Student: The target is an acyl-CoA dehydrogenase/oxidase C-terminal domain-containing protein from Pseudomonadota, and the binder is a nanobody. Each chain is numbered sequentially from its first residue.
Target: MLMPKGMYFEAAKRWPHMFLTLSPTYLGLAQAALDFTIKYLRGEVPNTPPIKRRMFATKQIAVAEMQILLENIKSIWFQSISEACVDPTSSQIKRAYAAQYSVMEGAQKISQLAIRTCGGQSMLKSLPLERIFRDSRCGSLMLPWTAEICMDRLGKMALYNPGETD
Starting nanobody: QVQLQESGGGLVQPGGSLRLSCAASGLTGSVLLASWYRQAPGKERELVATTAVEIDMTQYADSVKGRFTISRDNAKNTVSLQMNSLKPEDTAVYYCNLRSIRGGGPYSYWGQGTQVTVSS

Backbone model:
């Protein structure tokens, strides 16, 4: 770690945008999972039988779900990073928390959808999906507490005015 | 110490092209956004183009959309702006900007600027 855990928590309170430095890696893995799924369903994966599966409605819906998720997490991340500043507003802090949660959970969900959509046999025959899934899970396991922090802070910011206690 | 050096500016006729480059040295954090800004005399600095190089997200000012292309070469740690169909209104000092995030907050690094002049 670049700094002690206690300092990491304090920086996160003041500047949650620091969590978003790892987002490009997860976004790239999510994009790769979608790209592979599309190739697989078209029967266009090199060195495999050119079997098309794109005509099944369940596969089409799954690809749409992955596309929607990916567009959403890319957009909220881009907005949050573009507006990052030394003294962020309450709205910018909330958006950074939402962006971190969305990227972490969304990338994992996209990877899970890709595996389910391509099936277990594609996982054994296609190392890209298995590798992508492991890499996105490894990142989630390294920083699982950030998703919980983001949820806790967002909820409390919505339910409490500044200075309120119970 | 982070240093950004722009190059590729100059004088060009309307309709011409220029390619600006920005080389970074001493950068110790991850670069999340790379941008080009410009400032004409007596005007405020304005955003021209920005890109999140690691993902497929790029934005352009309306005035340059379709004519300018921002790109980044991570291997060379450079960012470029291809400027085509140049107009006299594009005359300005062009600045490279890199946004990096490290412990302690956001960092924004600026180059010294390179002059682009579009005239007959």
């Amino acid at each position: 770690m670049l700094m002690p855990k206690g300092m990491y928590f304090e920086a996160a309170k003041r500047w949650p945008h620091m969590f978003l430095t790892l987002s490009p890696t997860y976004l790239g893995l999510a994009q790769a999972a979608l790209d592979f799924t599309i190739k697989y369903l078209r029967g266009e994966v090199p060195n495999t039988p050119p079997i098309k599966r794109r005509m099944f409605a369940t596969k089409q819906i799954a690809v749409a779900e992955m596309q929607i998720l990916l567009e959403n997490i890319k957009s909220i991340w881009f907005q949050s990073i573009s507006e990052a500043c030394v003294d962020p507003t309450s709205s910018q802090i909330k958006r950074a928390y939402a962006a971190q949660y969305s990227v972490m959970e969304g990338a994992q969900k996209i990877s899970q959808l890709a595996i389910r959509t391509c099936g277990g046999q594609s996982m054994l025959k296609s190392l890209p999906l298995e590798r992508i899934f492991r890499d996105s899970r490894c990142g989630s396991l390294m920083l699982p507490w950030t998703a919980e922090i983001c949820m806790d802070r967002l909820g409390k910011m919505a339910l409490y005015n500044p200075g309120e206690t119970d | 110490q982070v240093q950004l050096q722009e190059s590729g500016g100059g004088l060009v006729q309307p309709g011409g092209s220029l390619r600006l480059s920005c080389a970074a040295s001493g950068l110790t954090g991850s670069v999340l956004l790379a941008s080009w800004y410009r400032q004409a005399p007596g005007k405020e600095r304005e955003l021209v183009a920005t890109t999140a190089v690691e993902i497929d997200m790029t934005q352009y000012a309306d005035s340059v959309k379709g004519r300018f292309t921002i790109s980044r070469d991570n291997a060379k740690n450079t960012v470029s702006l291809q400027m085509n169909s140049l107009k006299p209104e594009d005359t300005a000092v062009y600045y490279c900007n890199l946004r990096s995030i490290r412990g302690g907050g956001p960092y924004s690094y600026w180059g010294q600027g390179t002059q682009v002049t579009v005239s007959s």
Every structure and outcome here is computed by a prediction model, and none has been tested in the laboratory. The first step makes the substitution A52→E in CDR2. How does it fare?

Tutor: It is predicted to be strongly deleterious, so the starting design remains the best design so far. The binder's A52 sits against the target's W77 and F78, two aromatic residues on a helix. With E52, the model no longer settles on a confident placement. A likely reason is that a charged side chain is poorly suited to such a greasy, aromatic surface.

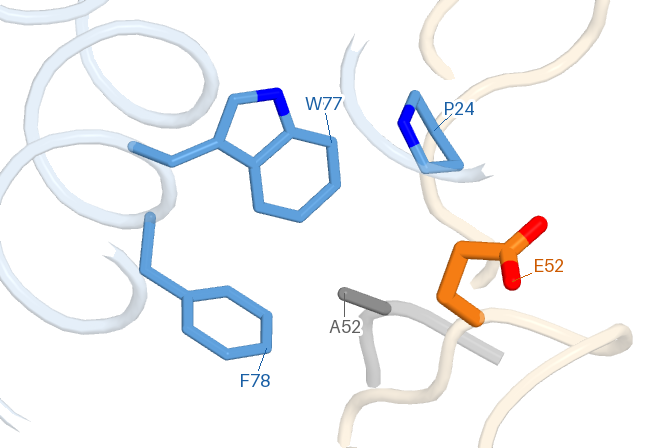
Close-up of A52→E, with the old side chain in gray, the new one in orange and the target's P24, W77 and F78 in blue. Throughout, dashed lines are the polar contacts of just the one model drawn; the text counts only contacts that most of the models share.

Student: The next step stays in CDR2, with Q59→Y. What does an aromatic ring do there?

Tutor: This one is predicted to be neutral, and the starting design is kept. The binder's Q59 rests on the target's F78, and Y59 rests on the same residue. The ring probably just replaces one workable contact with another.

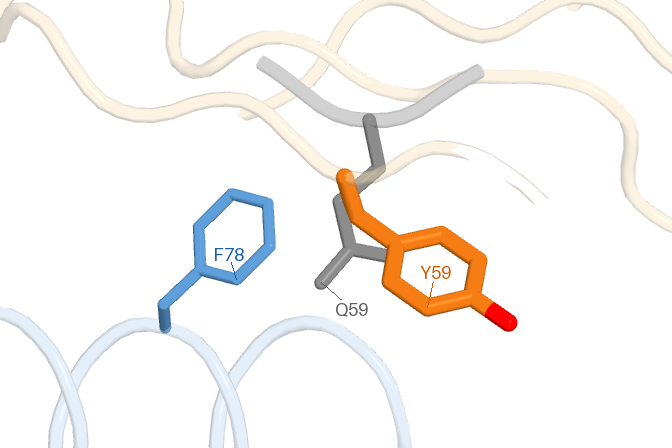
Close-up of Q59→Y beside the target's F78.

Student: Now two substitutions come together: D56→E in CDR2, which keeps the negative charge, and P106→D in CDR3, which adds one. What happens?

Tutor: The modelled interaction gets much weaker, and the pair is dropped. In the starting design, the binder's D56 only grazes the target's K74, while P106 packs against the target's W15, C85 and V86. Neither new side chain has a confidently predicted position. An acid at 106 would face mostly nonpolar neighbors, which may be the trouble, but the pair was not split, so the blame can't be assigned.

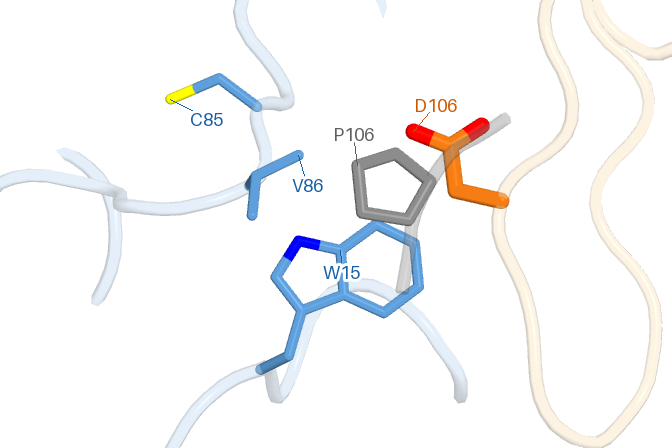
Close-up of P106→D, with the target's W15, C85 and V86.

Student: The following step turns to CDR1 with L32→F, one hydrophobic residue for a larger one. Does the extra size help?

Tutor: No, it is predicted to be deleterious, and the starting design still stands. The binder's L32 touches the target's T21, W77 and I81, whereas F32 keeps T21 and I81 but loses W77. The bulkier ring seems to fit this spot less well than leucine.

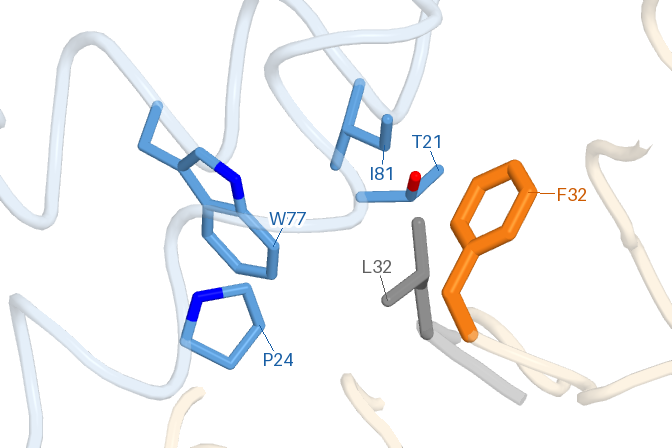
Close-up of L32→F among the target's T21, P24, W77 and I81.

Student: L32→F returns in the next step, this time with G103→R in CDR3. Does the added arginine change the picture?

Tutor: The modelled interaction again gets weaker, so this pair isn't carried forward either. G103 has no steady contact with the target to begin with, and neither F32 nor R103 is placed confidently. Since L32→F is already unfavorable by itself, the simplest reading is that the arginine doesn't rescue it.

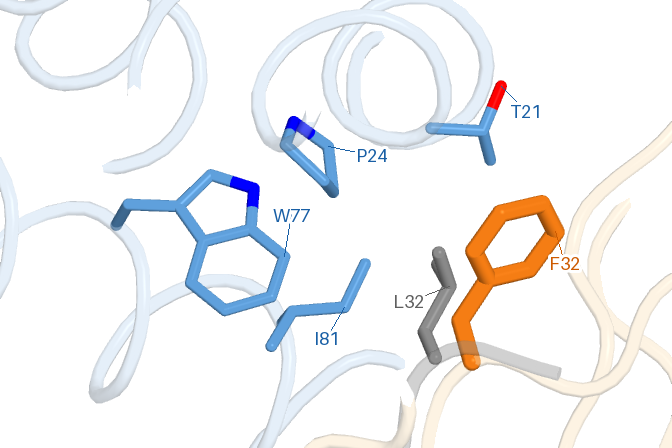
Close-up of L32→F, here made together with G103→R, near the target's T21, P24, W77 and I81.

Student: Next is R99→K in CDR3, which swaps one positive charge for another. Is there any difference?

Tutor: There is: it is predicted to be beneficial, and the design with K99 becomes the best design so far. The binder's R99 packs on the target's I81, and its side chain hydrogen-bonds to the backbone of the target's A84. The side chain of K99 bonds to the backbone of both S82 and A84 and packs on S82. That second hydrogen bond may outweigh the lost packing on I81 and a contact that the binder's P106 gives up with V86.

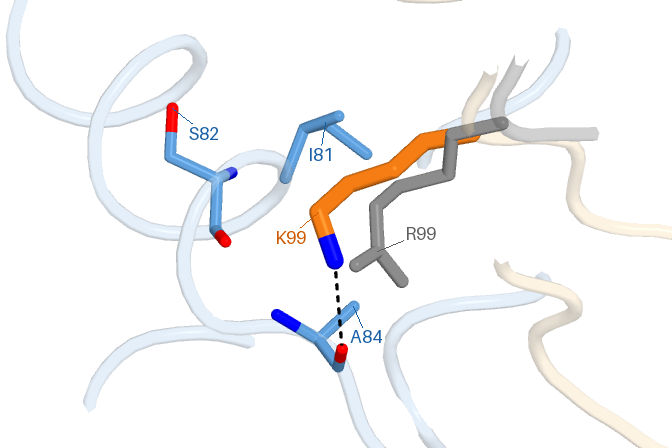
Close-up of R99→K, with the target's I81, S82 and A84.

Student: With K99 in place, the next step pairs I101→A and P106→L, both in CDR3. One side chain shrinks while the other becomes a flexible hydrophobic. What is the result?

Tutor: The modelled interaction gets stronger, and both substitutions are carried forward. I101 packs on the target's H17, M18 and T21, while A101 keeps only T21. At 106, proline touches W15, A84 and C85, while leucine touches W15 and I81. Elsewhere, the backbone of the binder's I55 gains a hydrogen bond to K74, though I55 loses its packing on P24 and K99 loses its bond to A84. The contacts shift in both directions, so they don't show which substitution helps.

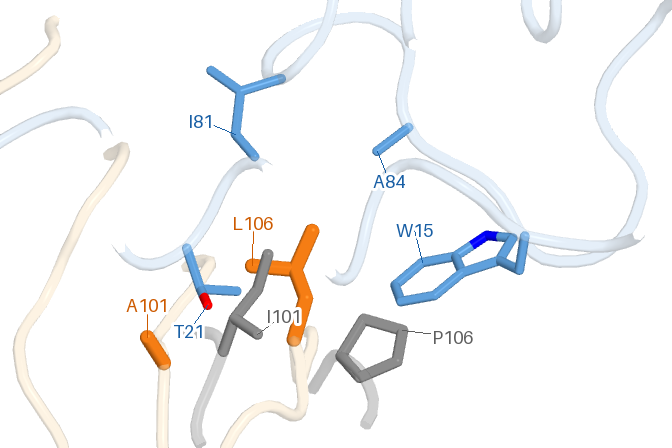
Close-up of I101→A and P106→L, with the old binder laid onto the new pose and the target's W15, T21, I81 and A84 shown.

Student: Two CDR2 neighbors change next: E54→Q, which removes a charge, and I55→F, which adds a ring. How does the pair do?

Tutor: It comes out neutral in the predictions, and the best design so far is unchanged. E54 only brushes the target's P24, while the side chain of Q54 hydrogen-bonds to P24's backbone and packs on it. F55 keeps the packing of I55 on L27, K74 and W77 and adds P24, but the backbone bond from position 55 to K74 is no longer seen. Also, L106 gains T21 and A52 loses W77. Gains and losses may simply cancel.

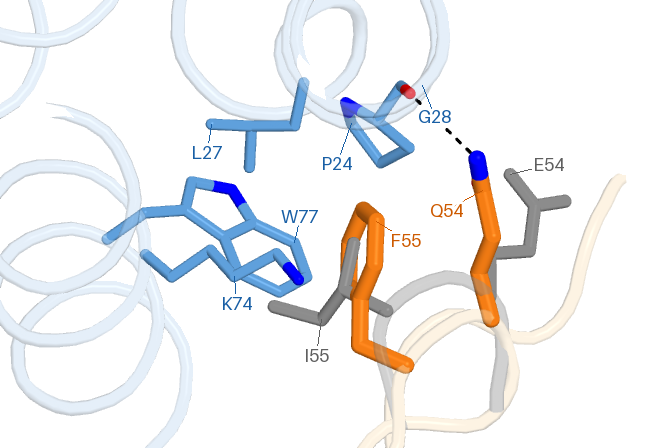
Close-up of E54→Q and I55→F near the target's P24, L27, G28, K74 and W77.

Student: Then L32→I in CDR1 comes with A52→F in CDR2. Both new residues are hydrophobic, so does the surface accept them?

Tutor: The predictions say it does not: the pair is strongly deleterious and goes no further. In the best design so far, the binder's L32 packs on the target's T21, P24, W77 and I81, and A52 on W77 and F78. With both changed, no confident placement emerges. A large ring in place of the small A52 may crowd the target's aromatics, but the two substitutions are not separated here.

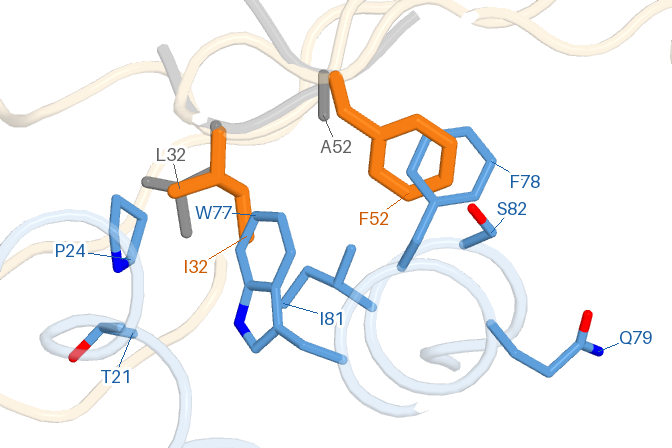
Close-up of L32→I and A52→F, with the variant laid onto the earlier design's pose and the target's T21, P24, W77, F78, Q79, I81 and S82 shown.

Student: The next step combines L32→W in CDR1 with L106→I in CDR3. What does that do?

Tutor: The modelled interaction gets much weaker, so both leucines stay. L32 has the four contacts just described, and L106 packs on the target's W15 and I81. Neither replacement has a trustworthy modelled position. Tryptophan is far larger than leucine and may not fit, yet the change at 106 could also contribute.

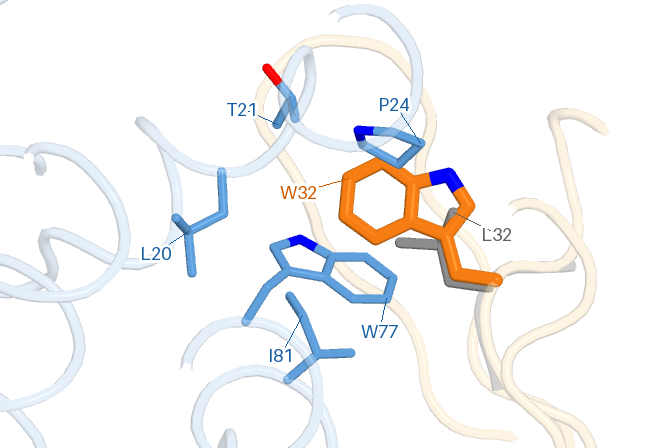
Close-up of L32→W, with the target's L20, T21, P24, W77 and I81.

Student: Position 52 comes up again, now with A52→P alone. Proline is small and uncharged, so is it tolerated?

Tutor: Not well: it is predicted to be deleterious, though less severely than A52→E. P52 still packs on the target's W77 and F78, just as A52 does, and L106 even gains T21. What disappears is the hydrogen bond from the backbone of the binder's I55 to K74, and that loss may explain the drop.

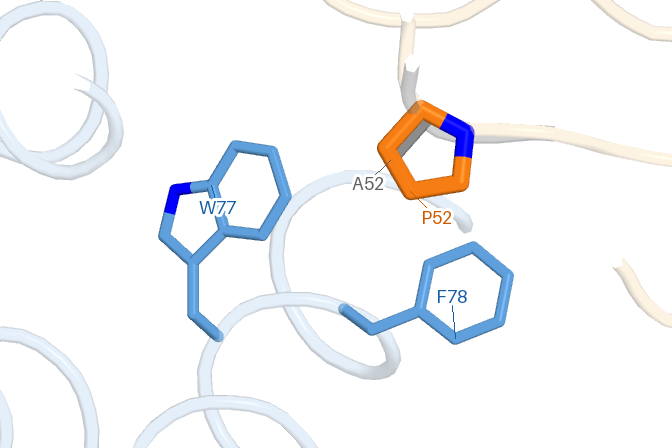
Close-up of A52→P against the target's W77 and F78.

Student: Proline appears in CDR1 as well, with V31→P. What does it change?

Tutor: Very little. The substitution is predicted to be neutral, and V31 is kept. Neither V31 nor P31 has a steady contact with the target. Nearby, the binder's L32 loses I81 while L106 gains T21. A residue that doesn't touch the target plausibly has little direct influence.

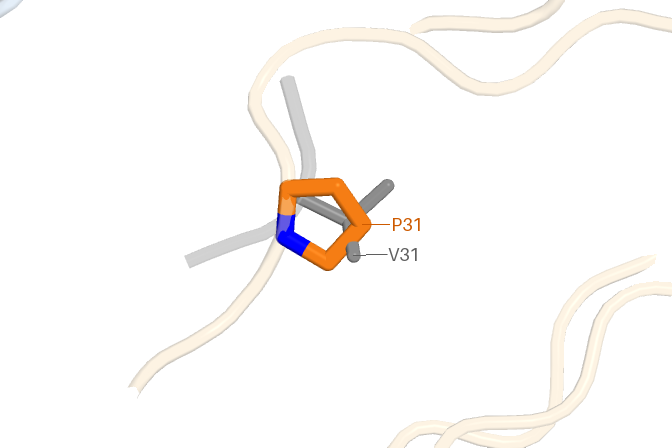
Close-up of V31→P, where no target residue is close enough to be drawn.

Student: Next, T58→W joins Q59→Y in CDR2. Do two aromatic side chains achieve more than one?

Tutor: Apparently not, since the pair is predicted to be neutral and isn't adopted. W58 only grazes the target's F78, as T58 does, and Y59 packs on F78 as Q59 does. Added size probably brings little when it makes no new contact.

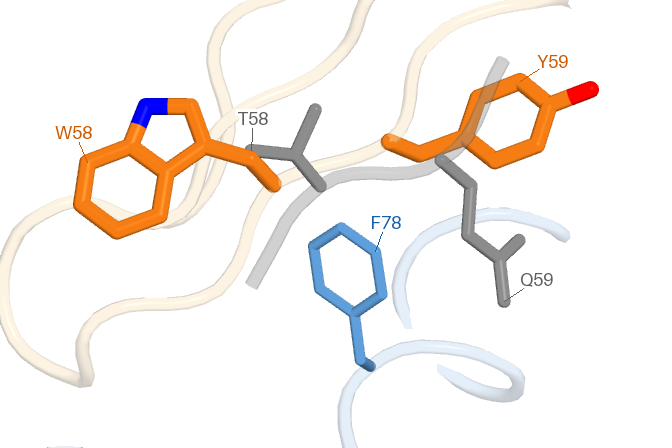
Close-up of T58→W and Q59→Y by the target's F78.

Student: A52→P is then tried with L106→F in CDR3. How does this combination come out?

Tutor: It is predicted to be strongly deleterious, so A52 and L106 both remain. A52 packs on the target's W77 and F78, and L106 on W15 and I81, but the variant has no confident placement. A52→P alone is harmful to a lesser degree, so the further drop comes with L106→F. The ring may be too bulky for that site.

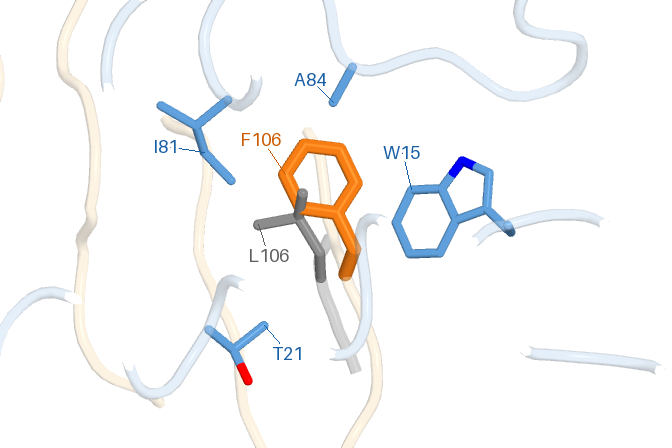
Close-up of L106→F, with the variant laid onto the earlier design's pose and the target's W15, T21, I81 and A84 shown.

Student: The next pair also lies in CDR3: G105→L and S108→F. Both put a hydrophobic side chain where there was little or none. Does that pay off?

Tutor: Yes, the modelled interaction gets stronger, and the design with both becomes the best design so far. G105 barely meets the target's T21, while L105 packs on M18. S108 has no steady contact, while F108 packs on A84, C85 and V86 in a target loop. K99 regains its side-chain bond to A84's backbone, and L106 trades W15 for T21. The new hydrophobic contacts probably help, though the two contributions can't be told apart.

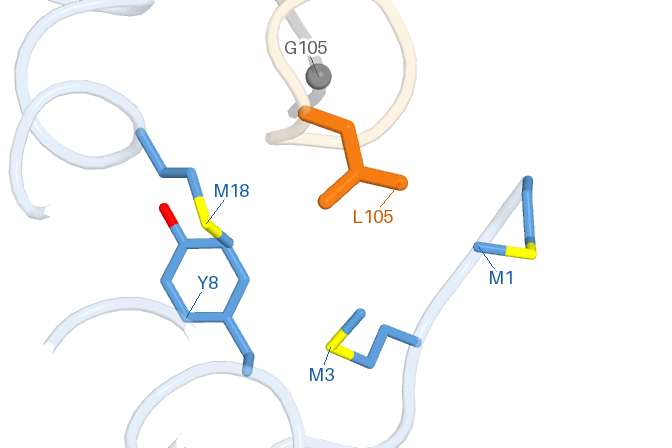
Close-up of G105→L, with the target's M1, M3, Y8 and M18.

Student: Now I55→V in CDR2 is paired with F108→L in CDR3, so two hydrophobic side chains get smaller. What follows?

Tutor: The pair is predicted to be neutral, and I55 and F108 are retained. V55 packs on the target's P24, L27 and W77, losing the packing on K74 but keeping the backbone hydrogen bond to it. L108 holds on to C85 but loses A84 and V86. Both positions stay hydrophobic, which may be why the prediction hardly moves.

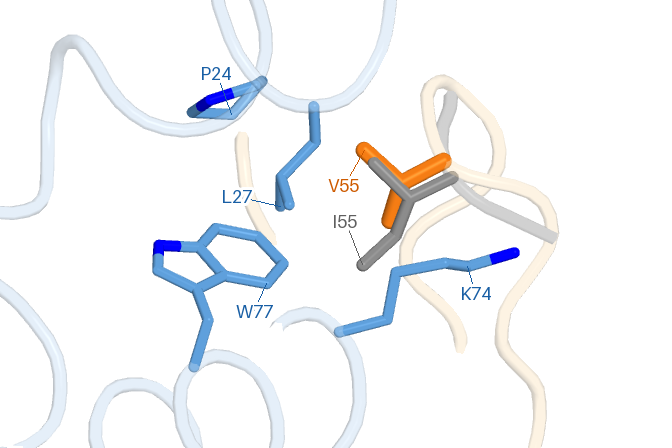
Close-up of I55→V, with the target's P24, L27, K74 and W77.

Student: Which design is the overall best, then?

Tutor: It is the one carrying R99→K, I101→A, P106→L, G105→L and S108→F, and its modelled interaction is far stronger than that of the starting design.
Final design: QVQLQESGGGLVQPGGSLRLSCAASGLTGSVLLASWYRQAPGKERELVATTAVEIDMTQYADSVKGRFTISRDNAKNTVSLQMNSLKPEDTAVYYCNLKSARGGLLYFYWGQGTQVTVSS

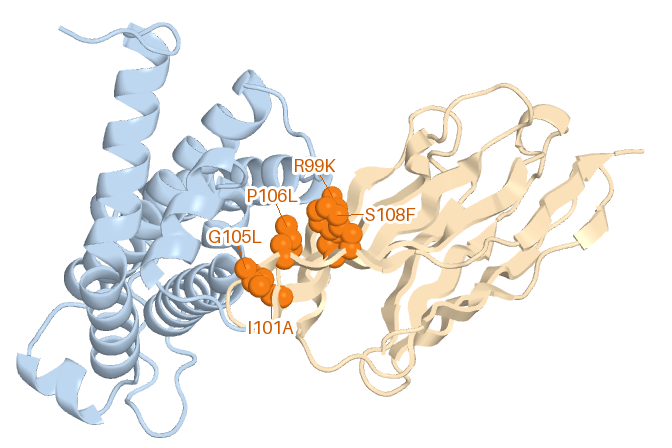
The whole final complex, with the target in pale blue, the binder in pale orange and the side chains that differ from the start as orange spheres.

Student: What does this target want from a binder?

Tutor: The predictions favor a mostly hydrophobic surface laid against the target's helices around T21 and W77 to I81, with CDR3 reaching the loop from A84 to V86. At position 32, leucine is preferred: phenylalanine is unfavorable alone, and isoleucine and tryptophan appear only in failing pairs. Position 52, facing W77 and F78, calls for a small residue such as alanine. Glutamate and proline are each harmful there, and phenylalanine belongs to a failing pair.

Position 55 suits a hydrophobic side chain, with isoleucine, valine and phenylalanine all seeming acceptable, though the last two are tested only in pairs. Position 59 takes glutamine or tyrosine against F78. L33, T50 and M57 also touch the target but are never varied.

In CDR3, lysine at 99 is favored over arginine for its hydrogen bonds to the target's backbone. Leucine at 106 arrives in a helpful pair, while aspartate, isoleucine and phenylalanine there all occur in failing combinations. Leucine at 105 and phenylalanine at 108 also help as a pair, and leucine may serve at 108 too. Above all, the predictions advise against placing acidic groups against the nonpolar patches, or bulky rings where a small or flexible side chain already fits.